An antibody Fv against the TRAM domain of RimO

How does an antibody hold on to a surface where greasy side chains lie right beside carboxylates? Burying the first is favorable, but taking water away from the second is costly unless a hydrogen bond or a positive charge makes up for it. That was the problem posed by the TRAM domain of RimO, the ribosomal protein uS12 methylthiotransferase, from Hydrogenovibrio crunogenus.

The target sequence: QAKIGKTIQVLVDEVDEEGAIARSKADAPEIDGMVFIPEGHHLNPGDFVEVEVFAADEYDLWATPVG

The starting antibody: VH: QVQLVQSGAEVKKPGSSVKVSCKASGGSFLLDAFGWVRQAPGQGLEWVGSVKYQSGRPNYARKFQGRVTITADKSSNIAYMELTSLRFEDTAVYYCAREKFVGVNPRTGIPFFTMDVWGQGTTVTVSS VL: QSALTQPPSASGSPGQSVTISCTGTYNDVEDFDFVSWYQQHAGKVPKLMIFEASKRASGVPDRFSGSKSGNTASLTVSGLQAEDEADYYCSSYDESIREWVFGGGTKLTVL

Here is the predicted structure of the unmutated complex.
């Protein structure tokens, strides 16, 4: 909840036609789960991108690319 | 085109364990979870638990906490549910279902999913 | 007991409309934006009919519609047909206990 609305940088791990998954950069230690990016189908694995967090559960974040 | 195919029926004795498998095919499951729902004879649907496919993180109904383990194997696209210390009341059809993200509660920021694809069910009978 | 209350049965004649209710014990109306409805014919697997309270799943006829008002979600089946005879379940996520909850189910009979 505290992370909702924040812009963070993530490393894109995997992408397909439904979206992307990512993880935070090493310098954002409060984010230790996955970042799910439903509108991330245009991203490339291995890229660092900025995303805005719009949802969270106990471990993971959902975000959209900033654009 | 997404299909979920479950393992076959099981007959178990009280006190034993069962492990049901659910093989997913026909799509990407990158953002998905897999839920397990059971239905005792003549009864309604009851959620047992779920697992996020990519992270392997489970969430269990409190009723089953301590007796259930739900996992996903990304290399084979198979999800598993293991239920231990079986009782007669655990007799049910156990379904796996794909949980797809559908939205967010704007007040709480909590994500919501829906079960849009179901497996054929696995009958587990606990009998002495 | 389920935290989502449905009538145990409903009935109608072919061509009529029937509405099945699903009432939660919570006052938070946003939770009912994410109610799903499932159809289950006897001996068959459940099928998603409605999600997000009012959106039809792929391939579901438009005679199935969903709505919500307050802490009550409704499934309306218009133009009833014999194949609509089935059990219908609502579901929602209970944020207070972090669990998915199903209603007790409604057996719809087509007379």
């Amino acid at each position: 909840q505290a992370k909702i609305g924040k812009t963070i940088q993530v490393l894109v791990d995997e992408v397909d036609e439904e979206g992307a998954i990512a993880r935070s950069k090493a310098d954002a230690p409060e984010i230790d789960g996955m970042v799910f990016i439903p509108e991330g189908h245009h991203l490339n694995p291995g890229d660092f991108v900025e995303v805005e967090v719009f949802a969270a559960d106990e471990y993971d974040l959902w975000a959209t690319p900033v654009g | 085109q997404v299909q979920l195919v479950q393992s076959g029926a099981e007959v178990k004795k009280p006190g034993s364990s069962v492990k049901v498998s659910c093989k997913a095919s026909g799509g990407s499951f990158l953002l998905d979870a897999f839920g397990w729902v059971r239905q005792a004879p003549g009864q309604g649907l009851e959620w047992v638990g779920s697992v996020k496919y990519q992270s392997g993180r489970p969430n269990y109904a409190r009723k089953f906490q301590g007796r259930v383990t739900i996992t996903a194997d990304k290399s084979s696209n198979i999800a598993y549910m293991e239920l231990t210390s079986l009782r007669f009341e655990d007799t049910a059809v156990y379904y796996c279902a794909r949980e797809k993200f559908v939205g967010v509660n704007p007040r709480t920021g909590i994500p919501f999913f829906t079960m849009d694809v179901w497996g054929q069910g696995t009958t587990v009978t606990v009998s002495s | 007991q389920s935290a989502l209350t449905q009538p145990p049965s409903a009935s109608g004649s072919p061509g009529q409309s029937v509405t099945i209710s699903c009432t939660g014990t919570y006052n938070d109306v946003e939770d009912f934006d994410f109610v799903s409805w499932y159809q289950q014919h006897a001996g068959k697997v459940p099928k998603l009919m409605i999600f997000e309270a009012s959106k039809r799943a792929s391939g579901v006829p438009d005679r199935f519609s969903g709505s919500k008002s307050g802490n009550t979600a409704s499934l309306t089946v218009s133009g009833l047909q014999a194949e609509d005879e089935a059990d219908y379940y609502c579901s929602s996520y209970d944020e207070s206990i972090r669990e998915w909850v199903f209603g007790g189910g409604t057996k719809l009979t087509v007379l």

All structures here were modeled, and the effects on binding are estimates that no experiment has tested. H: and L: mark the antibody's heavy and light chains, and residues without a prefix belong to the target. Numbering runs sequentially along each chain, not by an antibody convention.

At the start, H:L30 and H:L31 of CDR-H1 lay across the region of I21 and F36. In CDR-H2, H:K52 and H:R57 formed salt bridges to the acidic loop spanning D57 to D60. CDR-H3 covered F54 and W62, and L:R98 paired with E58. Each mutant was built on and compared with the reference, the leading design at that point, beginning with this one.

1. The first mutant combined H:S55F and H:R57Y in CDR-H2 with H:G109A in CDR-H3, and performed about the same in silico. The phenylalanine reached beyond M34 to F36 and D60. The tyrosine stayed against Y59 but gave up the arginine's salt bridge to D60, while the alanine touched I4 and kept the backbone hydrogen bond to A56. Added nonpolar contact may have offset the lost charge pair. The reference stayed.

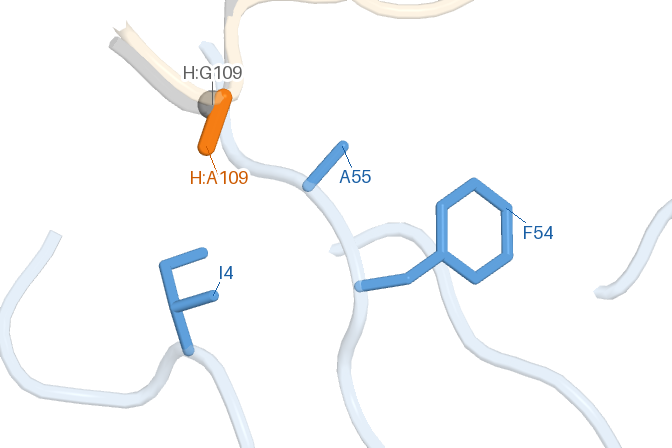
H:G109A near I4, F54 and A55, with the old side chain in gray, the new one in orange and target residues in blue. Dashes in these pictures mark polar contacts in a single prediction; only those that persist from model to model count as bonds in the text.

2. With H:L31Q and H:V104N, the antibody was about as likely to bind, by the model. The leucine had touched E18, F36 and P38; glutamine held on to F36 and met G19. In CDR-H3, asparagine preserved the valine's contacts with F54 and A55 and added a hydrogen bond to the F54 backbone. Two amides were thus tolerated in place of hydrocarbon, but neither was kept.

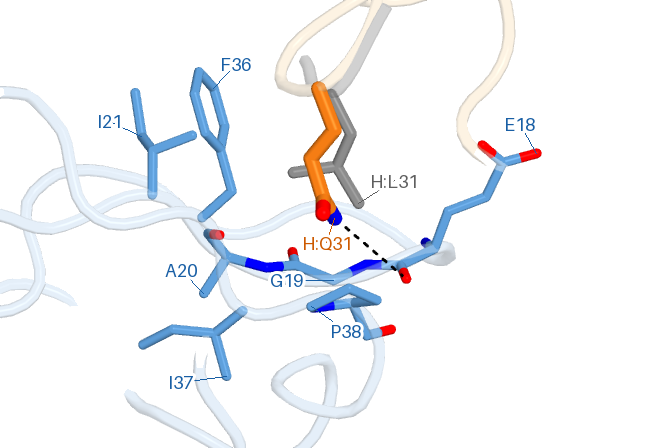
H:L31Q beside the stretch from E18 to I21 and the stretch from F36 to P38.

3. The single swap H:Q54L, in CDR-H2, gave a poorer predicted binder. Leucine touched I21 and M34, just as glutamine had. Nearby, H:L31 gained I21 and H:L30 lost V15, and the framework residue H:K74 paired with E14. Leucine would seem a natural partner for isoleucine and methionine, but its branched bulk may have nudged CDR-H1 out of place.

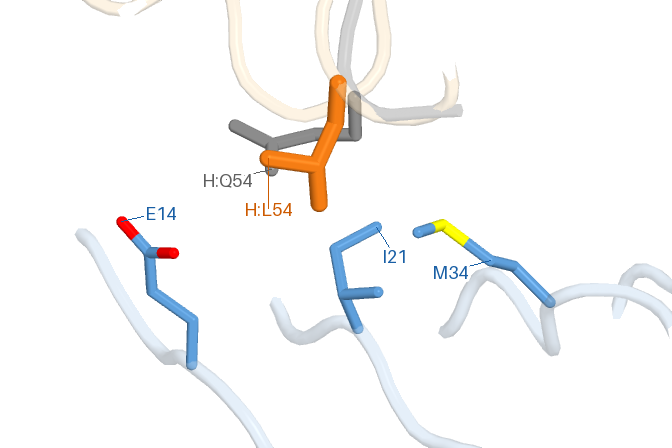
H:Q54L with E14, I21 and M34.

4. A mutant carrying H:S28R, H:L31F and H:R57V underperformed in silico. Arginine replaced the serine's hydrogen bond to D16 with salt bridges to E14 and D16, and phenylalanine spread onto G19, I37 and W62. Yet H:L30 came away from E14 and V15, H:K52 left F36, and valine at H:57 could not pair with D60. The new contacts seemed to come at the expense of existing ones, though no one swap could be blamed.

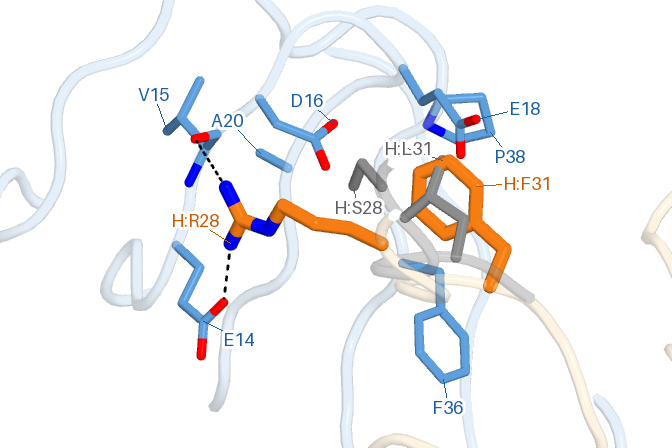
H:L31F and H:S28R, with target residues including E14, D16, F36 and P38.

5. H:L31I together with H:F101D made the antibody far less likely to bind, by the model. The complex could not be placed with any certainty, so there were no new contacts to read. H:F101, in CDR-H3, had rested against P38, F54 and W62, and a carboxylate on that nonpolar patch of an acidic protein was the likelier culprit. A contribution from the isoleucine could not be excluded.

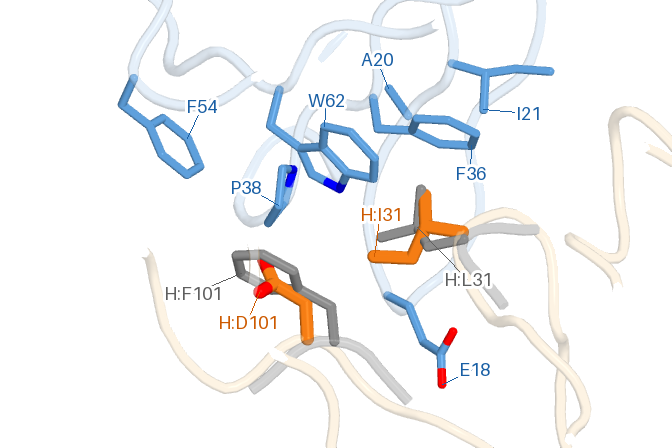
H:L31I and H:F101D, with target residues including F36, P38, F54 and W62.

6. Next came H:L30N, H:F101W and H:G109Y, which left predicted binding essentially unchanged. Asparagine traded the leucine's broad contact, from E14 to I21, for a hydrogen-bonded contact with D16. Tryptophan covered the same patch as phenylalanine, and tyrosine reached I4 without breaking the backbone bond to A56. Elsewhere H:Q54 bonded to E14 and H:R98 paired with E18, while H:S28 let go of D16. Gains and losses apparently balanced, and the reference stood.

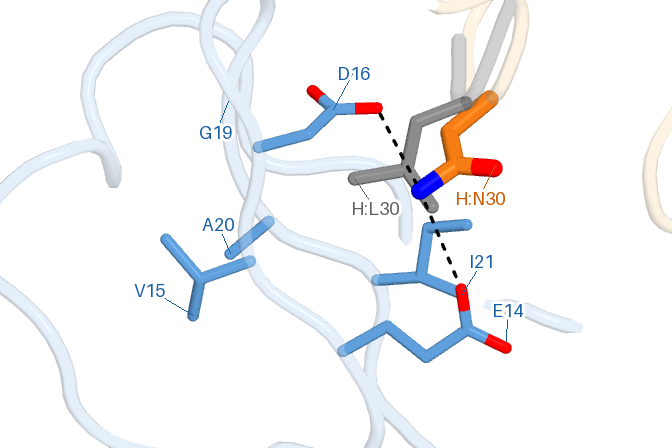
H:L30N beside E14, V15, D16, A20 and I21.

7. H:Q54A, on its own, outperformed the reference in silico. Alanine still touched I21 and M34, and the backbone of H:L30 now bonded to D16, whose hydrogen bond to H:S28 was lost. The H:K74 salt bridge to E14 appeared too, but it had also done so with leucine at H:54, so it could hardly be the whole explanation. Taken together, the two swaps suggested a tight spot where a methyl group let the loops settle. This mutant became the reference.

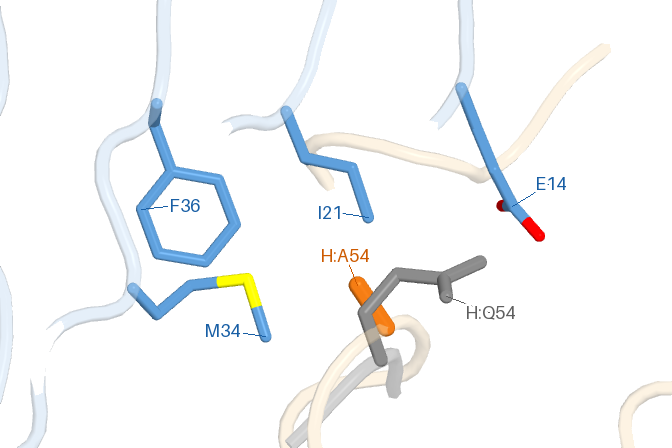
H:Q54A with E14, I21, M34 and F36.

8. Swapping in H:S28D and H:F113P produced neither a better nor a poorer predicted binder. The serine had been touching D16 and hydrogen bonding to E17. Aspartate bonded to the E17 backbone, but brought its negative charge close to both acids. In CDR-H3, proline lost the phenylalanine's contact with W62. The contacts did not explain why these changes cost so little, and neither was carried forward.

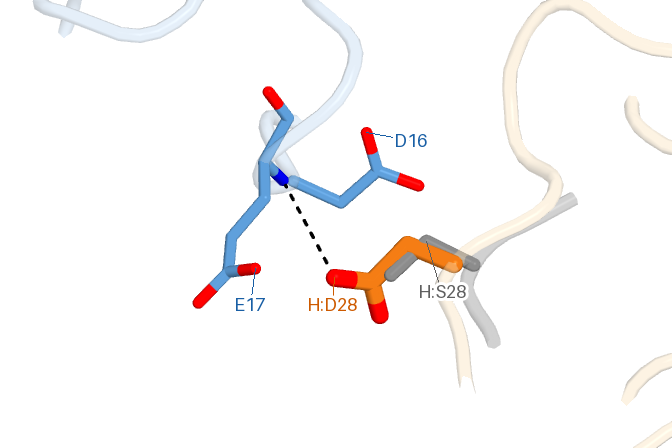
H:S28D next to D16 and E17.

9. The pair H:S55L and H:V104I was less likely to bind, by the model. Leucine met M34 as serine had, and isoleucine met F54 and A55 as valine had. Both side chains grew without finding a new partner, but the contacts offered no clear cause for the decline. Size alone was a weak explanation at H:55, where the first mutant had accommodated phenylalanine.

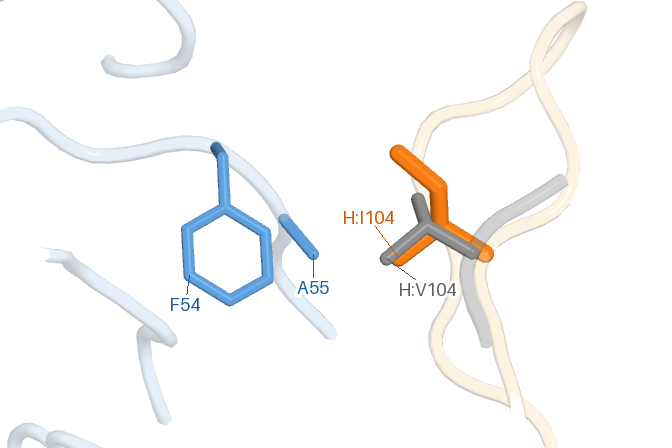
H:V104I against F54 and A55.

10. H:L31Y was the only swap in the next mutant, a far poorer predicted binder. Tyrosine lost the leucine's contact with P38, lay along E18 to I21 as well as F36, and hydrogen bonded to the backbone of G19 and A20. Its neighbor H:L30, however, lost both V15 and the backbone bond to D16. As in the mutant with phenylalanine here, a ring seemed to dislodge the adjacent leucine, and new hydrogen bonds did not make up for it.

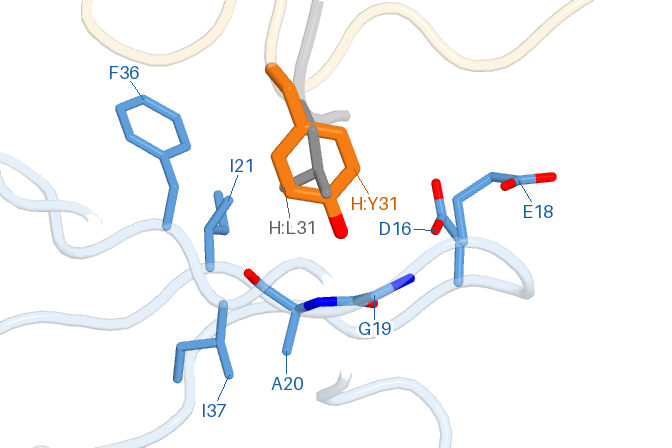
H:L31Y among target residues including G19, A20, I21 and F36.

11. With H:F29W in CDR-H1, the mutant ran level with the reference in silico. Phenylalanine had only grazed D16. The tryptophan residue bonded to it through the backbone, so the indole was not itself the partner. Meanwhile H:L30 lost A20, H:F101 lost F54 and H:F113 lost W62. The swap seemed to redistribute contacts without net benefit, and it was dropped.

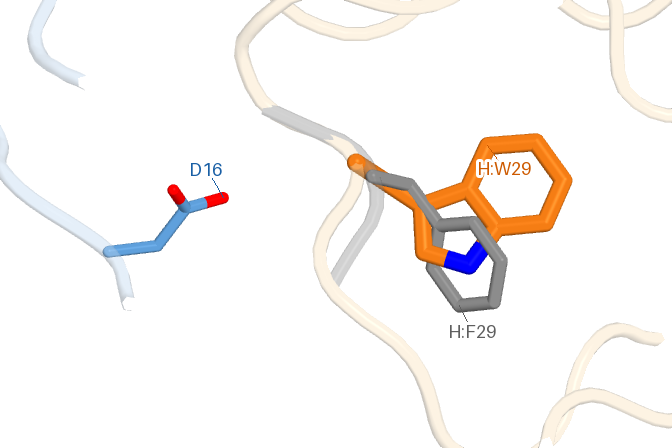
H:F29W near D16.

12. Combining H:F29I with H:G109S yielded a better predicted binder. Isoleucine remained marginal to D16, while serine added contact with I4 and retained the backbone bond to A56. CDR-H1 shifted: H:S28 regained its hydrogen bond to D16 and touched E18, H:L31 reached A20, and H:L30 lost its backbone bond. Alanine and tyrosine at H:109 had also reached I4 in mutants that gained nothing, so that contact was not obviously the cause. Both swaps entered the reference, with the credit unresolved.

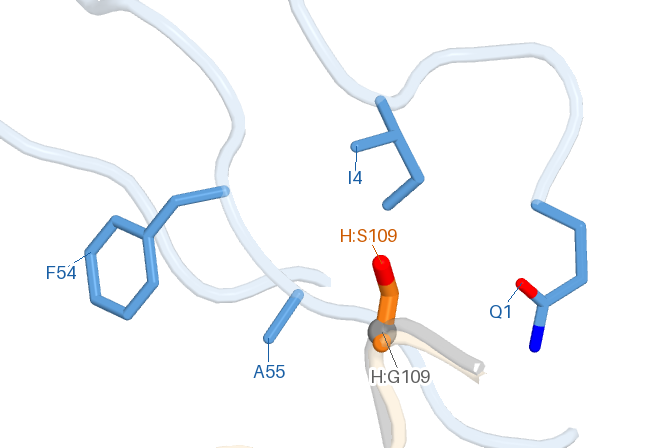
H:G109S with Q1, I4, F54 and A55.

13. The triple swap H:D32S, H:I110R and H:F112R was more likely to bind, by the model. In CDR-H3, H:I110 had merely brushed A56, whereas arginine lay against D57 and formed a salt bridge with E58. Neither H:32 nor H:112 had a lasting target contact before or after. Still, each swap made the antibody more positive, which plausibly suited this acidic surface, and H:L30 recovered its backbone bond to D16. All three were carried into the new reference, their separate effects unknown.

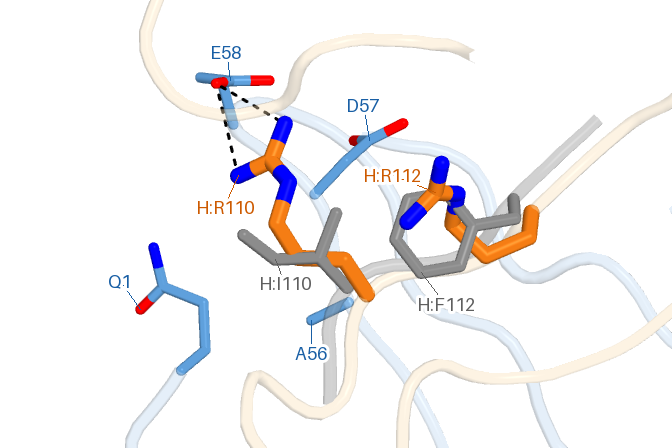
H:I110R and H:F112R, with Q1, A56, D57 and E58.

14. A mutant with H:L30A, H:L31W and H:K52V underperformed by a wide margin in silico. Alanine kept only a faint trace of the leucine's contacts and lost the bond to D16. Tryptophan retained F36 and P38 but exchanged G19 and A20 for E18 and I21. Valine abolished the lysine's salt bridges to D57 and D60, although H:R57 paired with D60 again. Any of the three could have contributed to the loss.

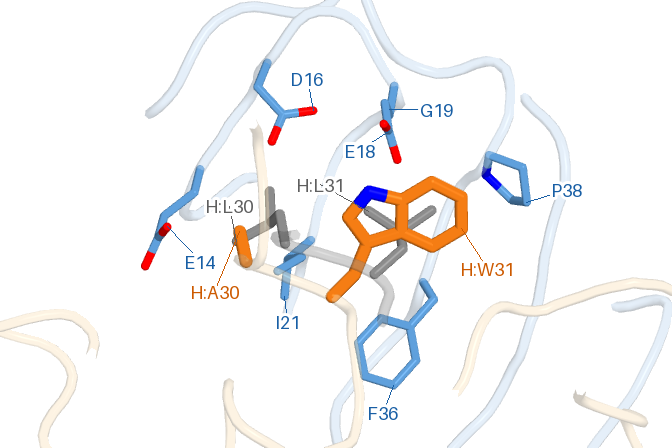
H:L31W and H:L30A, with target residues including E14, D16, I21, F36 and P38.

15. H:F101L with L:V35A was about as likely to bind as the reference, by the model. Leucine held W62 but no longer reached P38 or F54, and H:P111 picked up A55. The CDR-L1 position made no stable target contact as either valine or alanine. Considering the tryptophan and aspartate mutants as well, nonpolar character at H:101 seemed to matter more than exact shape. The reference was retained.

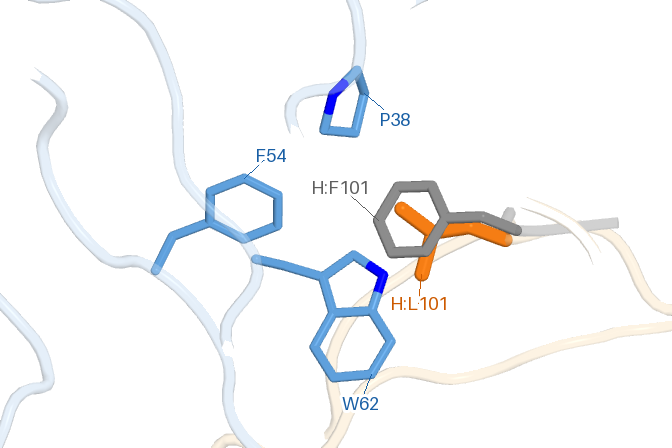
H:F101L with P38, F54 and W62.

16. The conservative swap L:R98K, in CDR-L3, made no real difference to predicted binding. Lysine lay against E58 and formed a salt bridge with it, as arginine had. Either positive group apparently served, and arginine stayed.

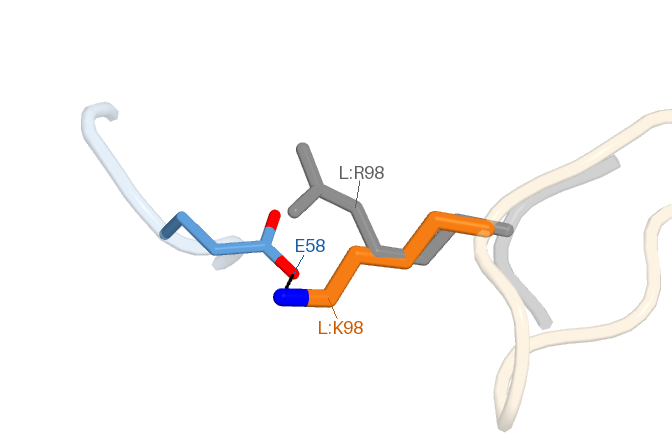
L:R98K facing E58.

17. Together, H:G27Y, H:R57Y and H:K100R gave a poorer predicted binder. Tyrosine at H:27 made fuller contact with E17 than glycine had, but H:S28 lost E17 and its hydrogen bond to D16. Tyrosine at H:57 kept Y59. In CDR-H3, arginine only skimmed E18, with which the lysine had formed a salt bridge. Weakened polar contacts along D16 to E18 were a plausible cause, and the swaps were not kept.

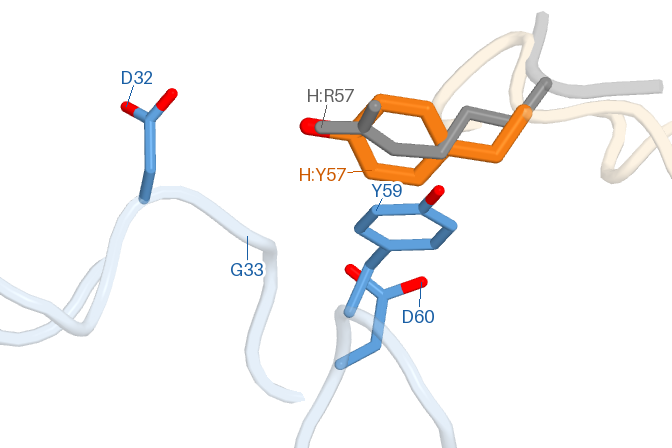
H:R57Y with the target's D32, G33, Y59 and D60.

The best design overall was therefore mutant 13, carrying H:F29I, H:D32S, H:Q54A, H:G109S, H:I110R and H:F112R. It was a far better predicted binder than the starting antibody, and its interface was modeled with confidence.

Its sequence: VH: QVQLVQSGAEVKKPGSSVKVSCKASGGSILLSAFGWVRQAPGQGLEWVGSVKYASGRPNYARKFQGRVTITADKSSNIAYMELTSLRFEDTAVYYCAREKFVGVNPRTSRPRFTMDVWGQGTTVTVSS VL: QSALTQPPSASGSPGQSVTISCTGTYNDVEDFDFVSWYQQHAGKVPKLMIFEASKRASGVPDRFSGSKSGNTASLTVSGLQAEDEADYYCSSYDESIREWVFGGGTKLTVL

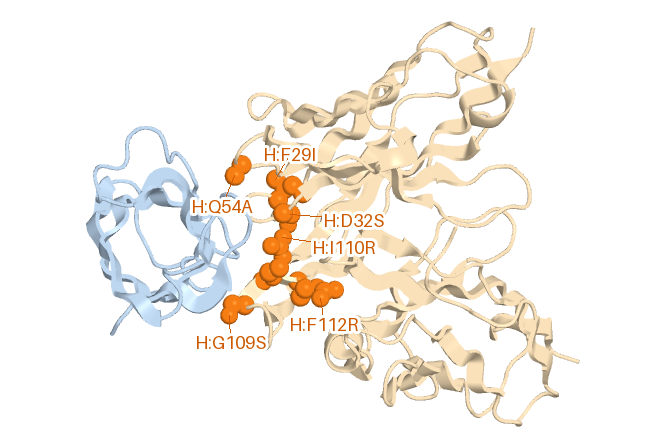
The final complex, with the target in pale blue, the antibody in pale orange and the side chains that differ from the start as orange spheres.

So what did this target want? On its nonpolar face, the predictions favored side chains of the right size. Leucine at H:30 spanned E14 to I21, leucine at H:31 met F36 and P38, and a small alanine at H:54 sat against I21, M34 and F36. The patch around W62 suited a hydrophobic residue at H:101, supported by H:P111 and H:F113. H:V104 covered F54 and A55, and the backbone bond from H:109 to A56 survived every side chain tried there.

Around that face, the predictions favored positive partners for the acids: H:K52 for D57 and D60, H:R110 and either arginine or lysine at L:98 for E58, H:K74 for E14, and H:K100 for E18. H:S28 and the H:L30 backbone supplied hydrogen bonds to D16.

The clearest things to avoid, each shown by a single swap, were leucine at H:54 and tyrosine at H:31. With less certainty, since they came in combinations, the predictions also argued against other aromatic rings at H:31, an acid at H:101, and trimming H:L30 to alanine while removing the charge at H:52. Above all, they discouraged adding bulk that won new contacts by unseating a neighbor.